Sequence variants of a minibinder against a Burkholderiaceae type VI secretion protein

The target is a type VI secretion protein from Burkholderiaceae, possibly a single domain of it.

Target sequence: MKKLLSLISLTLAVTGVNAQQADAPLLQSMTAPWNTFIFISTDMPQQSVIALAREASLSRSVIVLTGFSGGDNTLTSTQAYVAQINNICCAKQPGRWIVDPVLTRRYQVKTAPSFVVARGSGEAASEYSKVSGNISLAQALKYFAQDSKIQAARDYAKSVYTNTYGNKF

Starting minibinder sequence: MSLFFALEVPRPNRDPAEAVRDLLASPEGRPVFRFYRSLSEAAGQVARWYLQDDPERGRIRVYLEVPV

Folding the sequences together gives this model.
């Protein structure tokens, strides 16, 4: 049996970087004290995805790409999908895209789109708020700012809304 | 621009880079790599990787950066 060392040597040749010190925008979001996550599935209407991605780019929110849809989700097809959406909505300010099945399980996301505001590493019910439905990010943030049972989540959502859309809350 | 993939690994008692390589070759890593046709294809696409400590759960989050 050929050893898998050749695969290991080819895949990860370099020292890992501390994510909290990384300059990549996605990692700045993932290491922040609070985050906004938008869970998107590839089977959603493209116009809906483009609209959410534009809002995510403006708000510096994280787009979590899920595998809720069937079909062949290769790396190449996923790269092409992300590139297509970003080129339409967000060429000058690229979105922050991640595939992260741990987040999907952590926040018990069952449908797309879903919206989560969450304290960094927390996974208890007191550490996040979630809403699902075919709504805009602005609508989700208003809902969190008014109706989240967590005061810190309400304050965070209001701040994101105000910074993204101005003071028309 | 980049697309990121994330997974969590148990905090290793050894070099984290070795633990990540072992995870990517293991069944626990397979959900991340079901988008790849082979591990050698994946190796050609990852530009950088990053570690984030999660001491509350005794785990490390790993982020793989793939160009788009």
């Amino acid at each position: 049996m050929k050893k898998l060392l050749s695969l290991i040597s080819l895949t990860l040749a370099v020292t890992g970087v501390n994510a909290q010190q990384a300059d990549a925008p996605l990692l700045q979001s993932m290491t922040a004290p609070w985050n906004t996550f938008i869970f998107i599935s590839t089977d959603m209407p493209q116009q809906s995805v483009i609209a959410l991605a534009r809002e995510a780019s403006l708000s510096r929110s994280v787009i979590v790409l899920t595998g809720f849809s069937g079909g062949d989700n290769t790396l190449t097809s996923t790269q092409a999908y992300v590139a297509q959406i970003n080129n339409i909505c967000c060429a000058k300010q690229p979105g922050r895209w991640i595939v992260d099945p741990v987040l999907t399980r952590r926040y018990q996301v069952k449908t797309a789109p879903s919206f989560v505001v969450a304290r960094g590493s927390g996974e208890a019910a007191s550490e996040y708020s979630k809403v699902s439905g075919n709504i805009s990010l602005a609508q989700a943030l208003k809902y969190f700012a008014q109706d989240s049972k967590i005061q810190a989540a309400r304050d965070y959502a209001k701040s994101v809304y105000t910074n993204t859309y101005g003071n028309k809350f | 621009m980049s697309l990121f993939f994330a997974l969590e690994v148990p905090r290793p008692n050894r070099d984290p880079a070795e633990a990540v390589r072992d995870l990517l070759a293991s069944p626990e890593g397979r959900p991340v790599f079901r988008f790849y046709r082979s591990l050698s294809e994946a190796a050609g696409q990852v530009a950088r990787w990053y570690l984030q400590d999660d001491p509350e759960r005794g785990r490390i989050r790993v982020y793989l950066e793939v160009p788009v």

All structures and effects described here come from computation, not from experiment.

The first variant swaps binder residues L3I and R37T, and under this pair, predicted binding is better than that of the starting design. In strand 1, L3 lies against target T78, V82 and W97, whereas I3 keeps only W97 as the binder shifts. Loop position 37 has no lasting contact in either form. The contacts do not explain the gain, and neither swap can be credited alone. This variant becomes the running best.

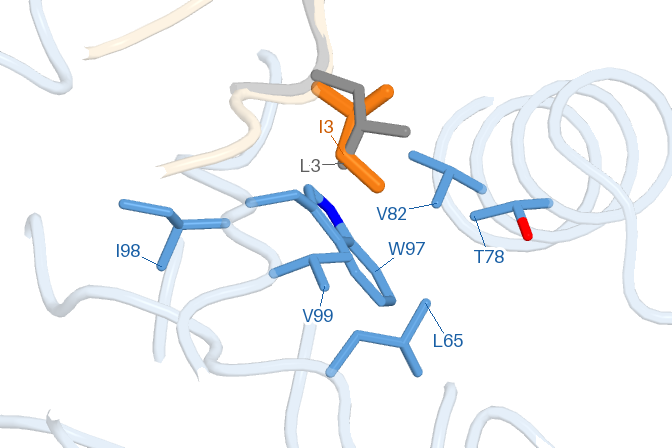
L3I beside target T78, V82 and W97, with the old side chain in gray, the new one in orange and target residues in blue. Each close-up shows one of several predicted models, with close polar atoms joined by dashes; the description keeps to bonds found in a majority of the models.

In simulations of the complex, the M1W, Y63W variant is predicted to bind far less favorably than the running best. At the N terminus, W1 adds target V82 to the N86 and P94 contacts of methionine. In strand 5, W63 meets target L27, M30 and I98, as tyrosine does. However, the binder moves, and its F4 and A6 lose target I98, suggesting that one or both bulky rings displace strand 1. Neither swap is kept.

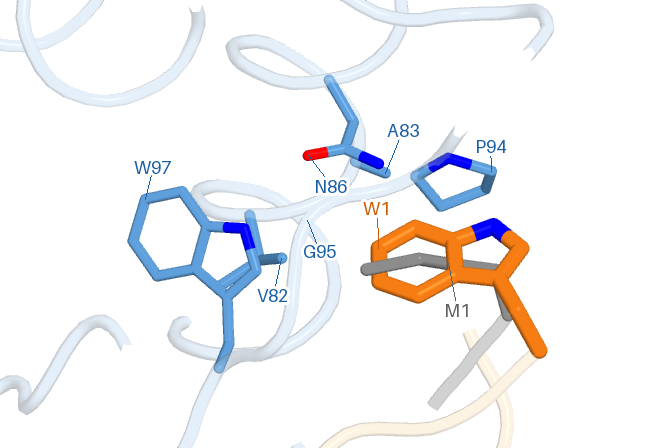
M1W near target V82, N86 and P94.

For mutant F35Y, P67K, predicted binding is about preserved. F35 in strand 2 only grazes target L75, while Y35 reaches target N73, T78 and V99. Position 67 in strand 5 hydrogen-bonds to target Q79 through its backbone, which lysine also supplies. The added contacts bring no net advantage, and the running best stands.

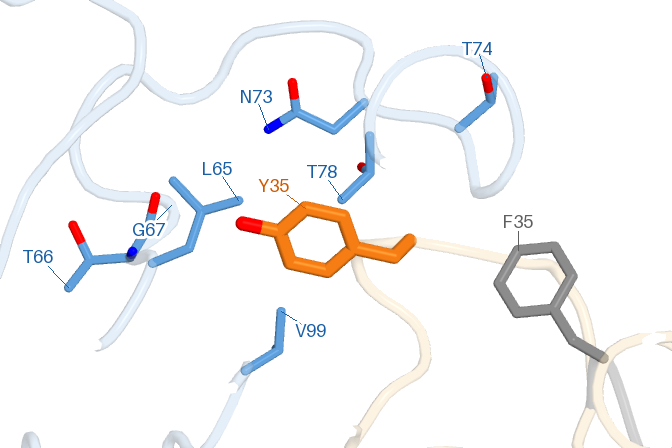
F35Y near target N73, T78 and V99, with the old binder overlaid on the new pose.

Under V68E, modelled binding is worse. The C-terminal valine rests on Q79, V82 and A83 of a target helix, whereas glutamate merely brushes Q79. A charged side chain probably suits this largely nonpolar patch poorly, and new contacts elsewhere do not compensate. Valine stays.

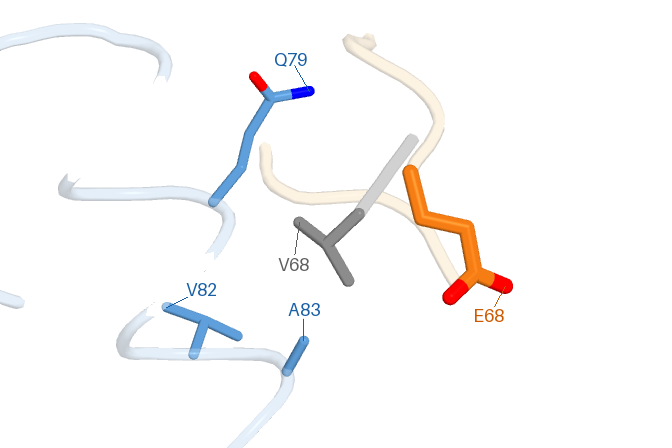
V68E beside target Q79, V82 and A83.

In simulations, the A6L variant is predicted to bind far less favorably than the running best. A6 in strand 1 fits against target I98 and D100 and shares a backbone hydrogen bond with target V99. Leucine loses all of these and meets target V102 and L103 instead, while binder I3 and F4 lose packing against the target strand. The larger side chain appears to pry the paired strands apart, and it is rejected.

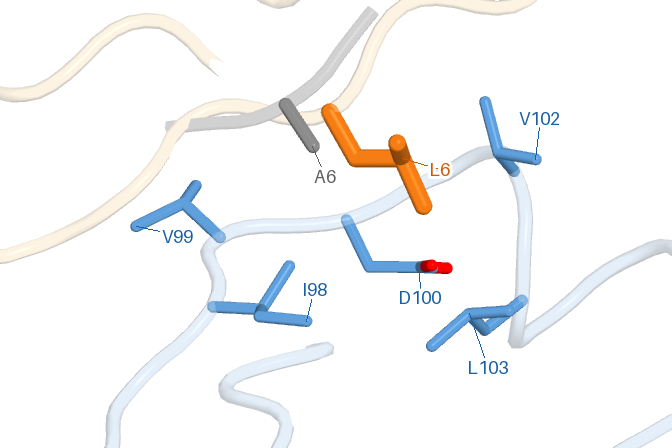
A6L among target I98, V99, D100, V102 and L103.

Mutant F4L shows diminished predicted binding. F4 in strand 1 covers target L26, L27 and I98. Leucine retains the backbone hydrogen bonds to target W97 and V99 but loses L26, and the binder shifts. The aromatic ring probably fills this hydrophobic site more completely, and F4 is retained.

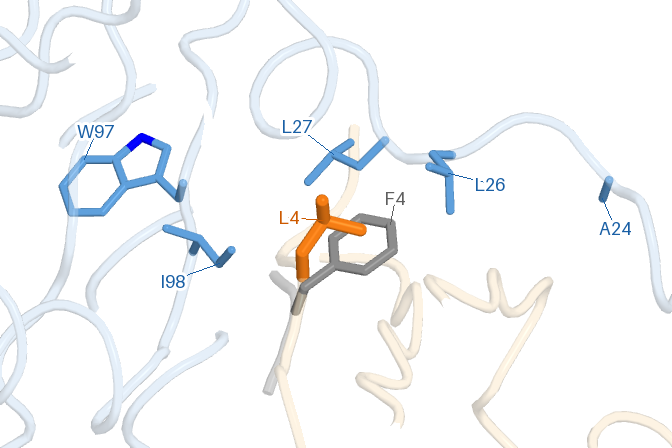
F4L beside target L26, L27, W97 and I98.

Under E41I, binding is predicted to be better. Glutamate in strand 3 has no stable partner, whereas isoleucine lies against target L75. In the adjusted pose, binder Y36 hydrogen-bonds to target T66 and meets P101, and binder L39 reaches target F68. Placing a hydrophobic side chain opposite the leucine plausibly draws this side of the binder in. E41I joins the running best.

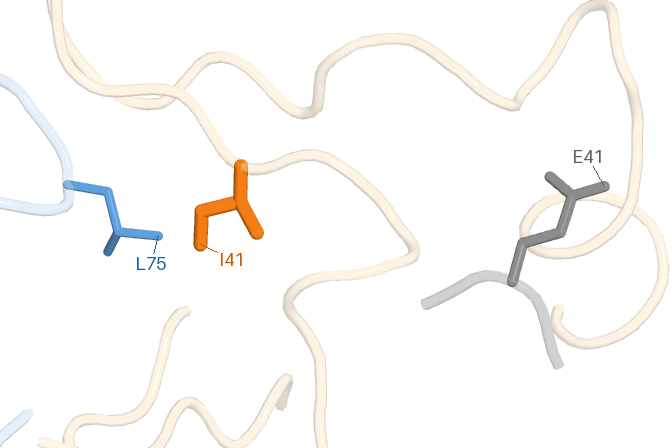
E41I and target L75, with the old binder overlaid on the new pose.

In the simulated complex, the S38G, Q45D variant is predicted to bind more favorably than the running best. Both positions lie in loops. S38 rests on target N73, while G38 only skims N73, T74 and L75; residue 45 contacts target L75 before and after. As the pose changes, binder Y36 gains target G67, binder R59 hydrogen-bonds to the backbone of target S121, and contacts with target F68 lapse. Glycine may let the loop settle differently, but its effect cannot be separated from that of Q45D. Both are carried forward.

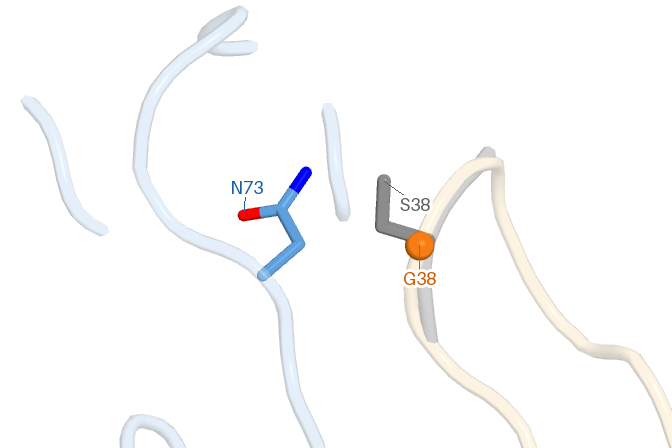
S38G next to target N73.

For mutant F4L, R57M, computed binding is diminished. L4 keeps the strand pairing and target I98 but gives up target L26 and L27. Loop residue R57 forms a hydrogen bond with target S121 and a salt bridge with E127, and methionine replaces neither. Because F4L alone is unfavorable in an earlier background, the cost of R57M is uncertain. Both are dropped.

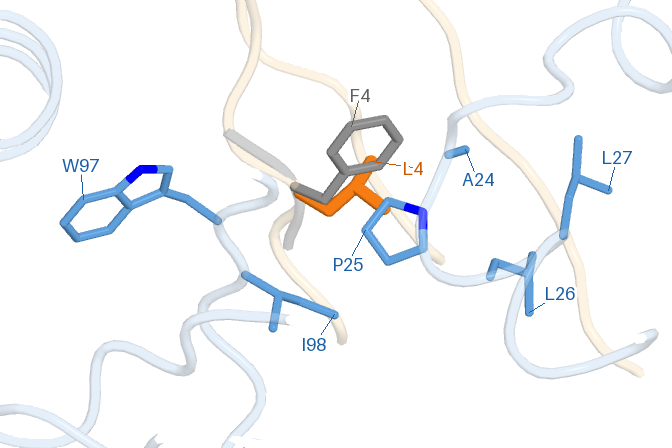
F4L near target A24, L26, L27 and I98.

Under A6G with G38E, predicted binding is far worse. G6 keeps the backbone bond to target V99 but lacks the methyl group that meets I98 and D100. E38 makes only glancing contact with target L75. The binder shifts, its I3 losing target W97 and its F4 losing L27 and I98. Together with A6L, this suggests that position 6 favors the size of alanine, although G38E may share the blame. The running best is unchanged.

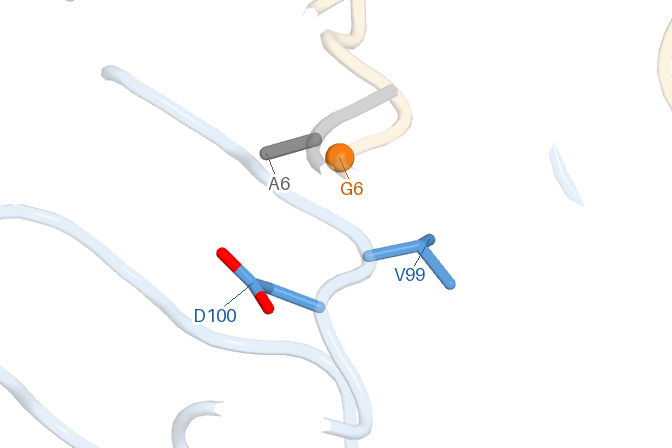
A6G beside target V99 and D100, with the old binder overlaid on the new pose.

In simulations, the E8R, V66F variant is predicted to bind far less favorably than the running best. In strand 1, E8 touches target V102 and forms a salt bridge with R106; arginine keeps V102 but pairs with target D100 instead. Position 66 in strand 5 contacts target L75 either way, while binder F35 loses target V99 and P101. Charge reversal near target R106, extra bulk at 66, or both may be responsible, and neither swap is adopted.

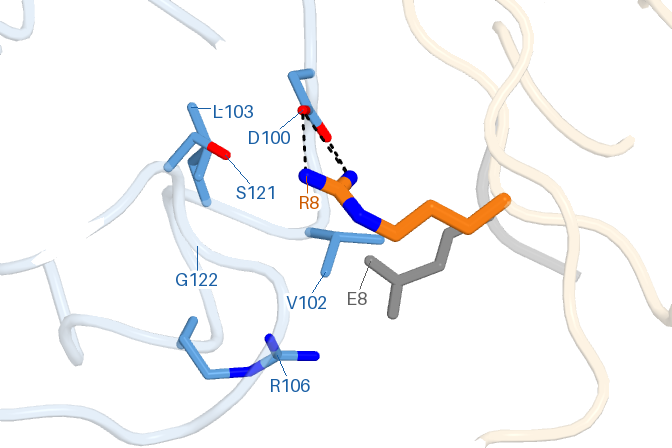
E8R near target D100, V102 and R106.

Mutant T37D, Y50F leaves predicted binding roughly preserved. Loop residue 37 stays in marginal contact with target N73. In strand 4, F50 retains the tyrosine's contacts with target A24 and L27 and adds Q20, so the hydroxyl seems dispensable. Some polar contacts elsewhere are lost and another forms. The swaps are not carried forward.

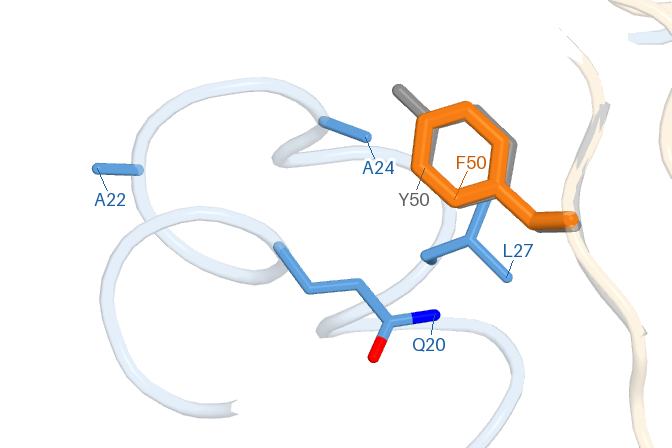
Y50F beside target Q20, A22, A24 and L27.

Under E8D with R59K, modelled binding is worse, although both swaps conserve charge. D8 loses the salt bridge to target R106 and scarcely reaches V102. In strand 5, R59 bonds to the backbone of target S121 and pairs with E123, whereas K59 finds no steady partner. Side-chain reach therefore seems to matter at one or both sites, and the original residues stay.

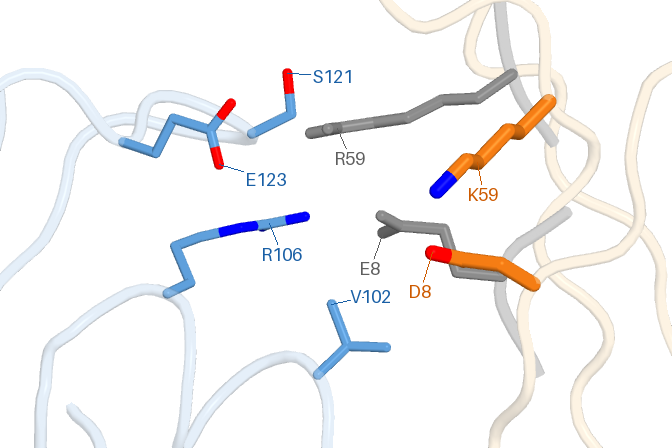
R59K and E8D with target V102, R106, S121 and E123.

In the simulated complex, the E8M, Y63L variant is predicted to bind less favorably than the running best. Neutral M8 cannot form the salt bridge to target R106 and only grazes V102. L63 keeps target M30 but loses L27 and I98, and binder A6 and F35 shed contacts as the pose moves. The missing charge and the missing ring are both plausible causes, and the pair is discarded.

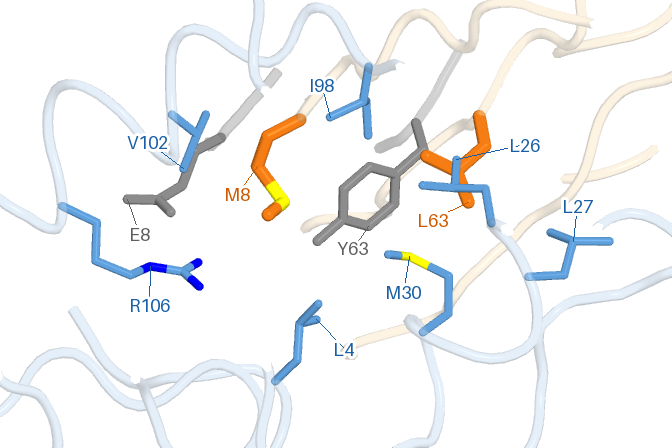
Y63L and E8M with target L27, M30, I98, V102 and R106.

For mutant E8S, Y63R, expected binding is diminished. Serine forfeits the bridge to target R106 and most contact with V102. R63 retains only L27 of the tyrosine's hydrophobic target partners, and the shifted binder loses packing through I3, F4 and F35. A charge probably suits that patch poorly, though neither swap is isolated. The running best stands.

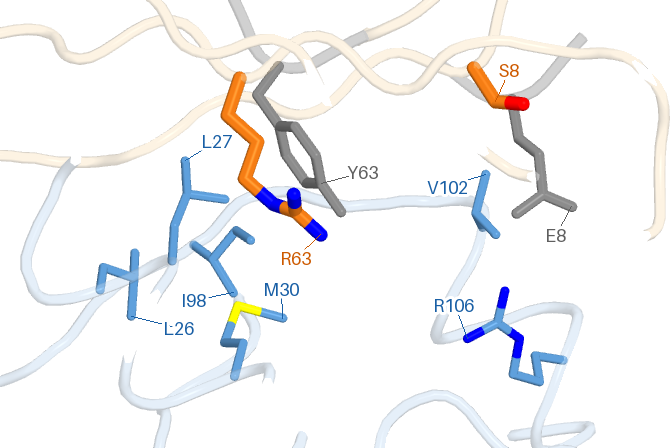
Y63R and E8S with target L27, M30, I98, V102 and R106.

Under I3L with V68S, predicted binding is far worse. L3 keeps target W97 but trades V99 for Q79. Small, polar S68 releases target V82 and A83, and binder M1 loses target V82 and N86. As with V68E, this suggests that the helix needs a nonpolar partner, although the reversion at position 3 may contribute. Neither swap is kept.

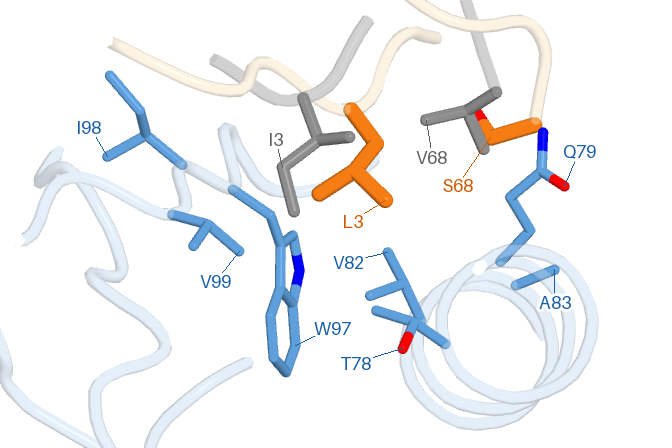
I3L and V68S with target Q79, V82, A83, W97 and V99.

The best design overall carries L3I, R37T, S38G, E41I and Q45D. It is predicted to bind far better than the starting design, and its interface is modelled with confidence.

Final sequence: MSIFFALEVPRPNRDPAEAVRDLLASPEGRPVFRFYTGLSIAAGDVARWYLQDDPERGRIRVYLEVPV

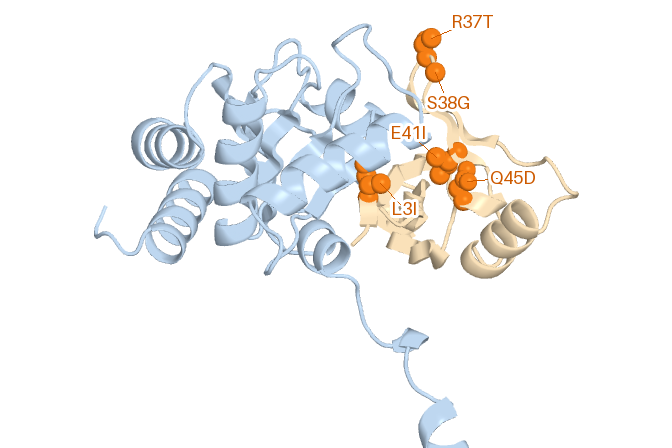
The final complex, with the target in pale blue, the binder in pale orange and side chains that differ from the start as orange spheres.

The predictions favor a binder whose first strand pairs with target W97 and V99 through the backbone of positions 4 and 6. Position 4 prefers phenylalanine to leucine against target L26, L27 and I98, and position 6 does best as alanine. Binder Y63 and an aromatic residue at 50 extend this hydrophobic cover. Nonpolar side chains are also favored at 41, facing target L75, and at 68, facing target V82 and A83. Binder I3, T37, G38 and D45 belong to favorable pairs of swaps, but their individual value is unresolved.

On the polar side, the favored design matches binder E8 with target R106, and binder R57, R59 and R61 with target E127, E123 and D100, respectively, though none of these is tested alone. The predictions argue most directly against bulk at 6, loss of the ring at 4, and glutamate at 41 or 68. On the weaker evidence of paired swaps, they also discourage shortening, neutralizing or reversing E8, replacing Y63, and placing glycine at 6 or serine at 68.